# Nanobody substitutions against a Eubacteriales DUF3783 domain-containing protein

Target sequence: MKRQDMKMNQRKNSGAAVLLYNLDGSERARKIKFILVRMGVRIKNIKKEDYLKPIGALAGVPGIEPGGSCYDGPGFTEEMLVMKGFTGRQIDEMIMSFRKEKLKKINLKAVLTDTNQTWDSMTLYENLRDEHEEMSGQ

Starting nanobody (VHH): QVQLQESGGGLVQAGGSLRLSCAASGSTFRIRRAGWYRQAPGKQREFVAISLRRRIYYAGSVKGRFTISRDNAKNTVYLQMNSLEPEDTAVYYCNVLIPDPIYWGQGTQVTVSA

Folding the sequences together gives this model.
């Protein structure tokens, strides 16, 4: 059995997860996901139909019910990344790995918190978009 | 502690109109985001309308008939429902972001008779 070669570049699950939005089907997306998998981070690709569910439920936070809302309104096209259970070291490692691969930054990033875990993805998106615009002076 | 009071539900004939209200109390901050949802018997809760800071979205089934609005001075969110159909019969819930967590109302029944 040759299972050991399959595991050399992949850490065991570290308990960390990431919600990814609008990162699918491109070489960029593949490189980003490869880095996250290598770090032992579980990846959850979030579809528009789930944009009104609590982000804590999408991230697998115990005790947060997913709700039943199927969202059929417009989505957003910007990339977004939500980190659950990252340590500061893991955040630094992810950022450094992206730089090593010459990947442009993902502008909309958040850490899941006790407060924002009740938010839906549309609310988080607008909040991050507004913060990004304020920082850019627009 | 923030509390939400929904009102304005009731029985109405098809083709009629209702205006739902959702008043937030217990906070000195303004509502940053509001939403209306509904749940008919035996169905999953579904999105009706959301009012973000800069954008408003409607479910396809209600677009053009329903209007979400806010009165920031009263910390109150409204849902104007026109041209009601029996398929609009449901318990309607509001939620709000004020300022950090999302708060949910208790629901108000809307019944549309043929």
């Amino acid at each position: 059995m040759k299972r050991q070669d399959m595991k050399m570049n992949q850490r065991k699950n570290s308990g960390a997860a990431v919600l990814l939005y609008n990162l699918d089907g491109s070489e960029r997306a593949r490189k980003i996901k490869f880095i996250l998998v290598r770090m032992g981070v579980r990846i959850k690709n979030i579809k528009k139909e789930d944009y009104l569910k609590p982000i804590g439920a999408l991230a697998g936070v115990p005790g947060i019910e997913p709700g039943g809302s199927c969202y059929d309104g417009p989505g957003f096209t910007e990339e977004m990344l939500v980190m659950k259970g990252f340590t500061g070291r893991q955040i630094d490692e992810m950022i450094m790995s992206f730089r090593k691969e010459k990947l442009k930054k993902i502008n909309l990033k958040a850490v899941l918190t006790d407060t924002n875990q009740t938010w839906d993805s549309m609310t988080l998106y607008e909040n991050l978009r507004d913060e990004h615009e304020e920082m850019s002076g627009q | 502690q923030v509390q939400l009071q929904e009102s304005g539900g009731g029985l109405v004939q098809a083709g009629g109109s209702l205006r739902l209200s959702c008043a937030a109390s217990g906070s000195t901050f303004r509502i940053r985001r509001a939403g209306w949802y509904r749940q008919a018997p035996g169905k999953q809760r579904e999105f009706v309308a959301i009012s973000l800071r800069r954008r408003i979205y409607y479910a396809g089934s209600v677009k053009g008939r329903f209007t979400i609005s806010r009165d920031n001075a009263k910390n109150t969110v409204y849902l104007q429902m026109n041209s009601l159909e029996p398929e609009d019969t449901a318990v309607y819930y509001c939620n709000v972001l004020i300022p950090d967590p999302i708060y949910w109302g208790q629901g108000t029944q809307v019944t549309v008779s043929a």

The site on this DUF3783 domain-containing protein combined helical and loop residues from T115 to E133, several of them acidic, with a loop patch formed by L52 and S69 to P74. Numbering is sequential along each chain, including the nanobody.

All structures were predicted, and every binding outcome was computed from them rather than measured. Each trial altered the best design so far, called the template, and was compared with it.

## CDR2 and CDR3 along the helical face

Trial 1 made R54→K, R55→E and A59→G in CDR2. Binder R54 had formed salt bridges with target D130 and E133, R55 had sat near the like-charged R129, and A59 had grazed D72. Predicted affinity rose, and the variant became the template. K54 kept only the bridge to D130, while E55 paired with R129 but lay near the acidic E126. That pairing may have helped in this setting, though no substitution was tested alone.

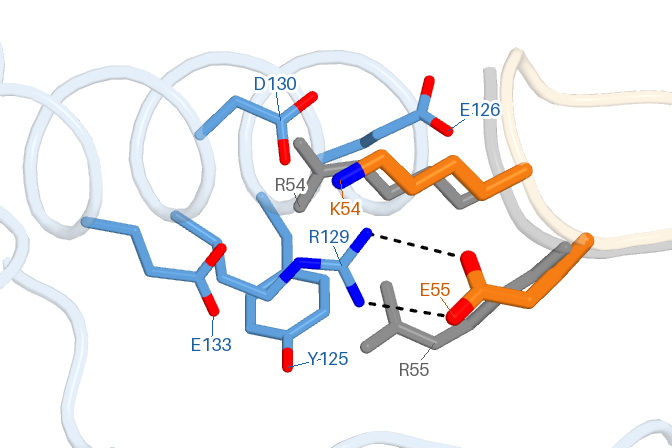
R54→K and R55→E near target E126, R129, D130 and E133, with old side chains gray, new ones orange and target residues blue. These views use one predicted model apiece and draw its polar contacts as dashes; some don't hold up in repeat predictions, and the text doesn't count them.

Trial 2 combined L52→F with D100→P. The binder's L52 had packed against target M122 and E126, while D100 had rested on T115 and made a backbone hydrogen bond to W119. The variant was expected to be a far weaker binder and was dropped. It could not be placed reliably on the target, so no contacts were available to explain the loss.

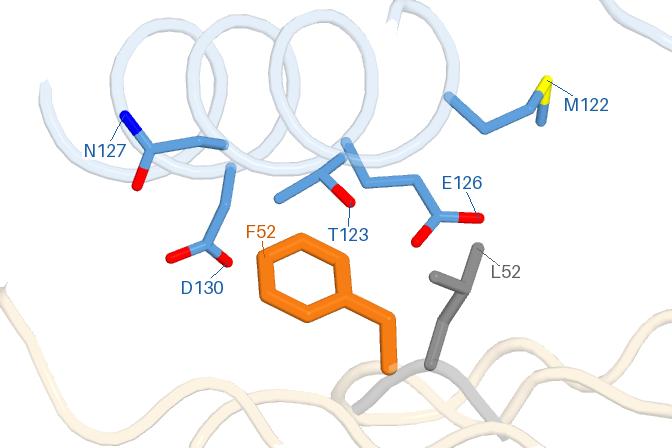
Binder L52→F near target M122, T123 and E126.

Trial 3 introduced Y57→Q and L97→F. Binder Y57 had lain against target P74 and M122, and L97 against W119. Predicted affinity fell, and the template stood. Q57 hydrogen-bonded to target Y71 and the G75 backbone but left M122, while F97 reached T123 as well as W119. The framework gained contacts with target C70, yet K54 lost E126 and D130. The nanobody may have traded its hold on the helix for less useful loop contacts.

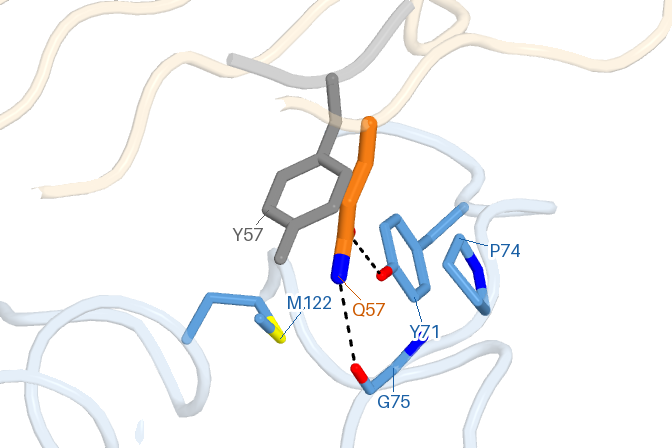
Y57→Q near target Y71, P74, G75 and M122.

Trial 4 made L97→I and D100→E, at two CDR3 residues that had both contacted target W119. Predicted affinity dropped sharply, and neither was kept. No dependable binding pose emerged. Both substitutions preserved chemical character, so altered branching or length may have mattered.

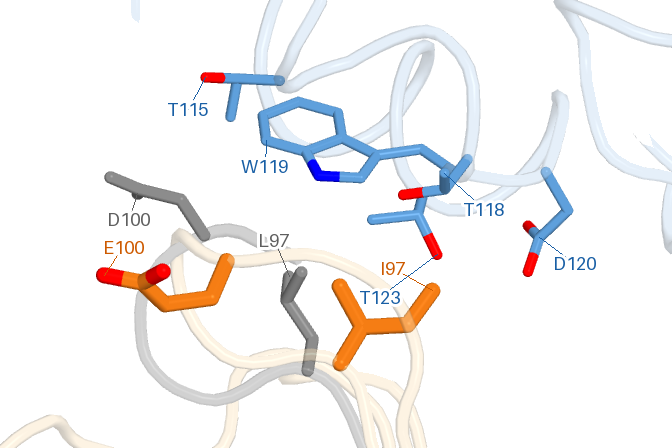
L97→I and D100→E near target T115, T118 and W119.

Trial 5 brought together E55→K, Y57→D and L97→F. These binder positions had supplied the salt bridge to target R129, the packing on P74 and M122, and a contact with W119. This design was expected to bind much more weakly and was discarded. Its placement was uncertain. As in trial 3, losing the tyrosine's broad ring or enlarging residue 97 could have been responsible, with the charge reversal a further unknown.

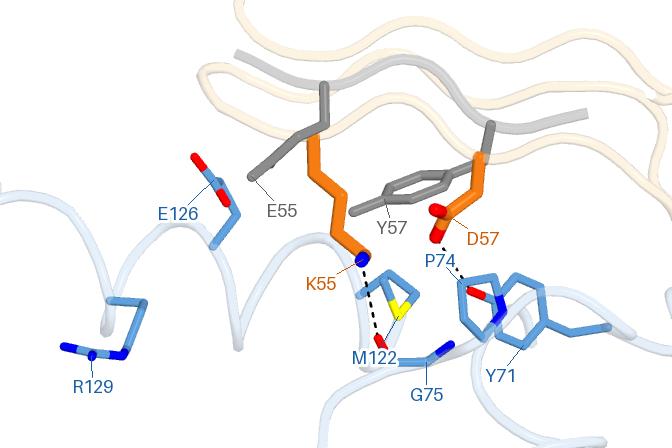
Y57→D and E55→K near target P74, M122, E126 and R129.

Trial 6 made L52→F, R53→T, E55→R and D100→P. Binder L52 had touched target M122 and E126, R53 had engaged E126 and D130, E55 had paired with R129, and D100 had met T115 and W119. The result was expected to be a stronger binder and became the template. F52 extended its packing to T123, whereas T53 and P100 touched the target only lightly. R55 bridged to E126 and D130 despite the nearby R129, and K54 switched to E133. Since F52 and P100 had fared badly in trial 2, their value apparently depended on their neighbors, perhaps on moving the arginine from position 53 to 55.

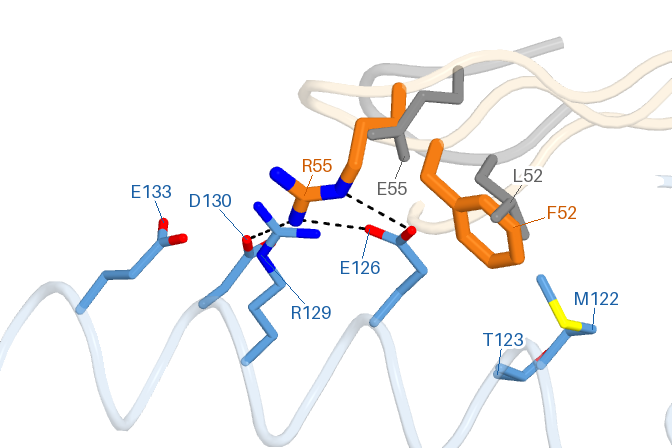
E55→R and binder L52→F near target M122, T123, E126, R129 and D130.

## The margins and the surface around W119

Trial 7 tested G59→A and P99→G. Binder G59 had only brushed target D72, and P99 had made no lasting contact. Predicted affinity was essentially unchanged, so the template stayed. The replacements were similarly uninvolved, suggesting that these peripheral positions tolerated small residues.

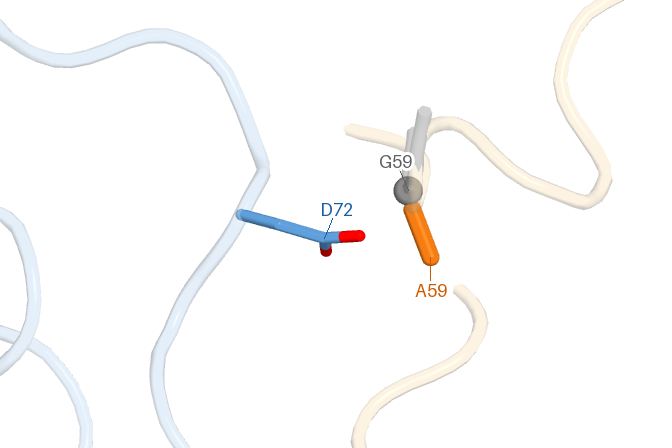
G59→A beside target D72.

Trial 8 paired A34→G in CDR1 with I102→F in CDR3. Neither old residue had touched the target consistently in this template. Predicted affinity increased, and both were carried forward. F102 packed against target W119, while G34 stayed out of contact. An aromatic ring suits the tryptophan's broad face, although an indirect effect of the glycine was also possible.

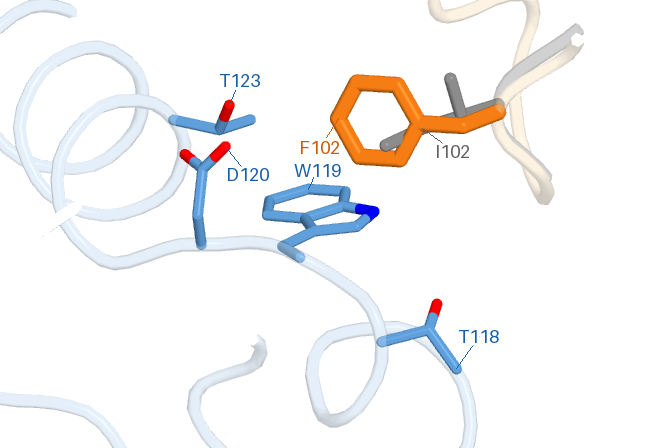
I102→F near target T118, W119 and T123.

Trial 9 made R33→Q, F52→S and Y58→H. Binder R33 had formed a salt bridge with target D120 and a hydrogen bond with T123. F52 had covered M122, T123 and E126, and Y58 had skimmed G73 and P74. The variant was expected to be a much weaker binder and was set aside. No reliable complex was obtained. Removing a charge pair and a large packing surface together was a plausible cause.

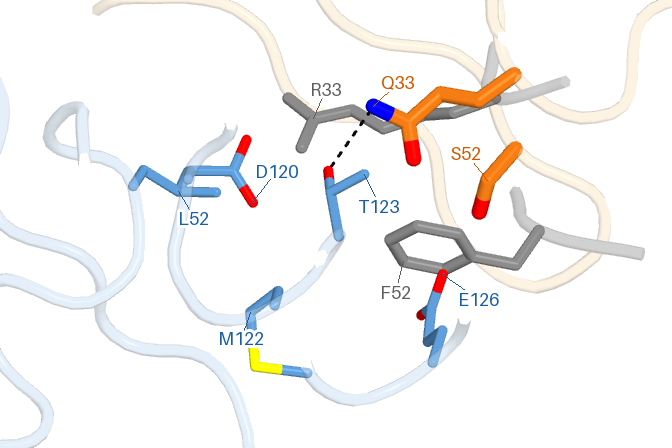
R33→Q and F52→S near target D120, M122, T123 and E126.

Trial 10 applied P100→D and F102→I. Binder P100 had grazed target W119, and F102 had packed on it. Predicted affinity held level, and the template was retained. D100 recovered its contact with T115 and its backbone bond to W119, while I102 also packed on W119. Either the changes offset each other or that tryptophan did not need an aromatic partner.

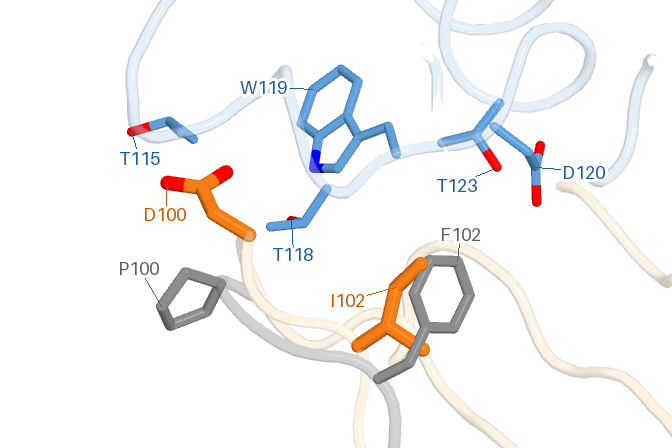
F102→I and P100→D near target T115, T118 and W119.

Trial 11 made P99→G and P101→F, at CDR3 positions with no persistent target contact. The variant was expected to bind more strongly and became the template. Neither new residue engaged the target, so contacts did not explain the gain. Replacing the prolines may have let the loop settle differently.

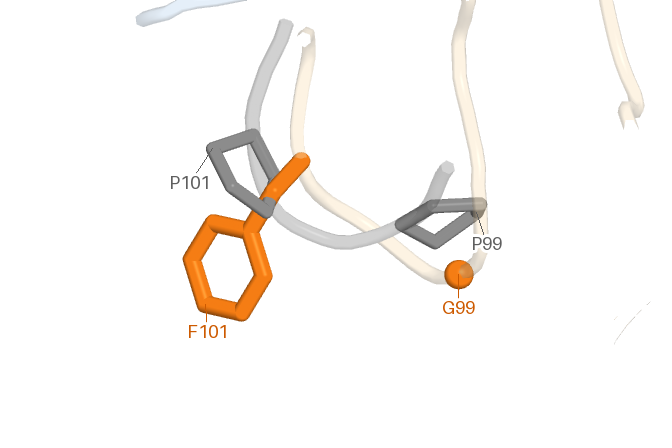
P99→G and P101→F, with no target residue close enough to be drawn.

Trial 12 combined F52→L with L97→N. Binder F52 had packed on target M122, T123 and E126, while L97 had lightly touched W119 and T123. Predicted affinity fell steeply, and both were rejected. The model found no trustworthy pose. Leucine had served at position 52 in earlier templates, so suspicion fell more on the polar N97, though it was not isolated.

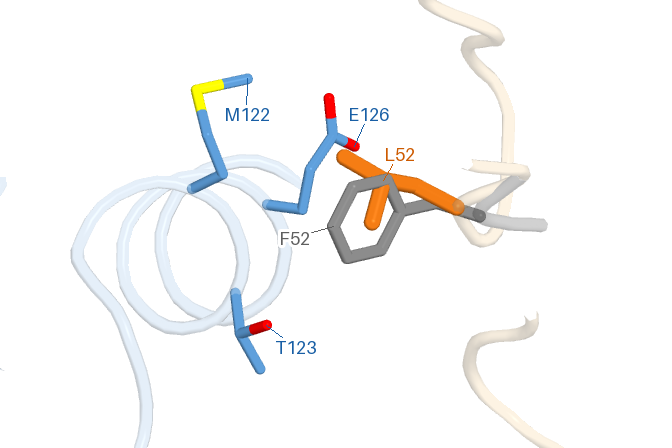
F52→L, overlaid on the template's pose, near target M122, T123 and E126.

## CDR1 and its neighbors near N127

Trial 13 introduced R32→Y and I50→F. Binder R32 had packed on target W119 and hydrogen-bonded to N127, while I50 had barely reached target L52 and M122. Predicted affinity rose, making this the new template. Y32 packed on N127 and hydrogen-bonded to D130 and the backbone of E126 and N127. F50 packed against the target's L52, T53 gained a hydrogen bond to D130, and L97 settled onto W119. Both rings probably improved the fit, with tyrosine adding a useful hydroxyl.

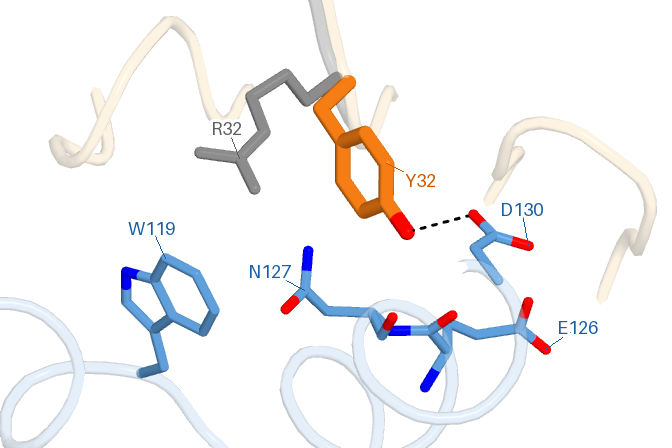
R32→Y near target W119, E126, N127 and D130.

Trial 14 made Y32→R, G59→A, P100→E and F102→I. Binder Y32 had held target E126, N127 and D130, and G59 had brushed D72. P100 had made a backbone bond to W119, and F102 had packed on W119 and T123. The variant was expected to be a weaker binder and was not kept. R32 retained only a hydrogen bond to N127, and T53 lost its bond to D130. E100 added T115, while I102 gave up T123. Because A59 and I102 had appeared in neutral trials, losing the tyrosine was a likely cause, though E100 could have contributed.

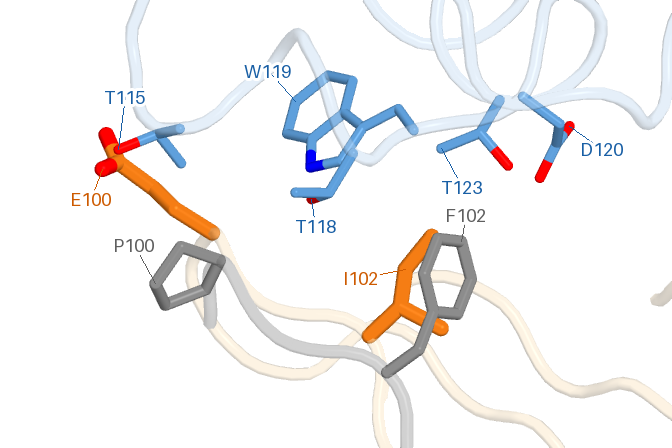
F102→I and P100→E near target T115, W119 and T123.

Trial 15 tested Y32→H and G59→H, replacing the binder's tyrosine at target E126, N127 and D130 and its glycine beside D72. Predicted affinity declined, leaving the template in place. H32 scarcely touched N127. H59 packed on and hydrogen-bonded to D72, but G60 lost its backbone bond there, T53 its bond to D130, and L97 its packing on W119. Histidine was probably too short to replace the tyrosine, and bulk at 59 may have displaced its neighbors.

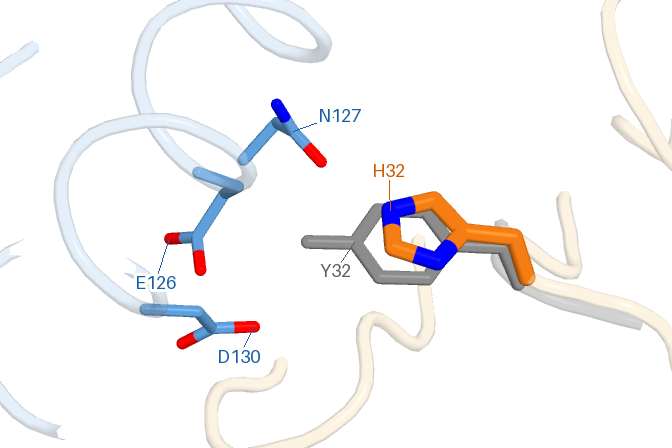
Y32→H near target E126, N127 and D130.

## The interface as a whole

The best design came from trial 13. It had a confidently predicted interface and was expected to be a far stronger binder than the starting nanobody.

Final nanobody: QVQLQESGGGLVQAGGSLRLSCAASGSTFRIYRGGWYRQAPGKQREFVAFSFTKRIYYGGSVKGRFTISRDNAKNTVYLQMNSLEPEDTAVYYCNVLIGPFFYWGQGTQVTVSA

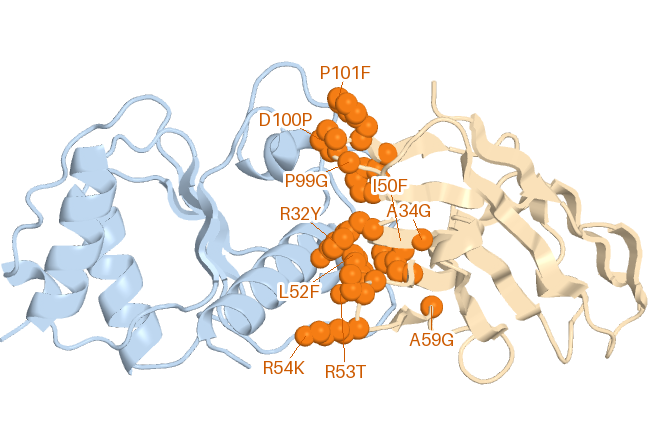
The final complex, with the target pale blue, the binder pale orange and side chains that differ from the start as orange spheres.

The predictions favored broad side chains on the binder: Y32 bonding to target E126, N127 and D130, F52 over M122 and T123, Y57 across P74 and M122, and F47 and F50 against the target's L52. Target W119 suited nonpolar partners, with leucine at binder position 97 and phenylalanine or isoleucine at 102. Binder R33 and K54 supplied positive charges for target D120 and E133, while R55 lay against E126 and T53 bonded to D130.

The predictions disfavored designs that replaced Y32, Y57 or L97, or that removed R33 together with the ring at 52. They favored keeping position 59 small, and extra loop contacts did not compensate for a looser hold on the helix. Because substitutions always came in groups, these preferences remained inferences that could shift with the surrounding residues.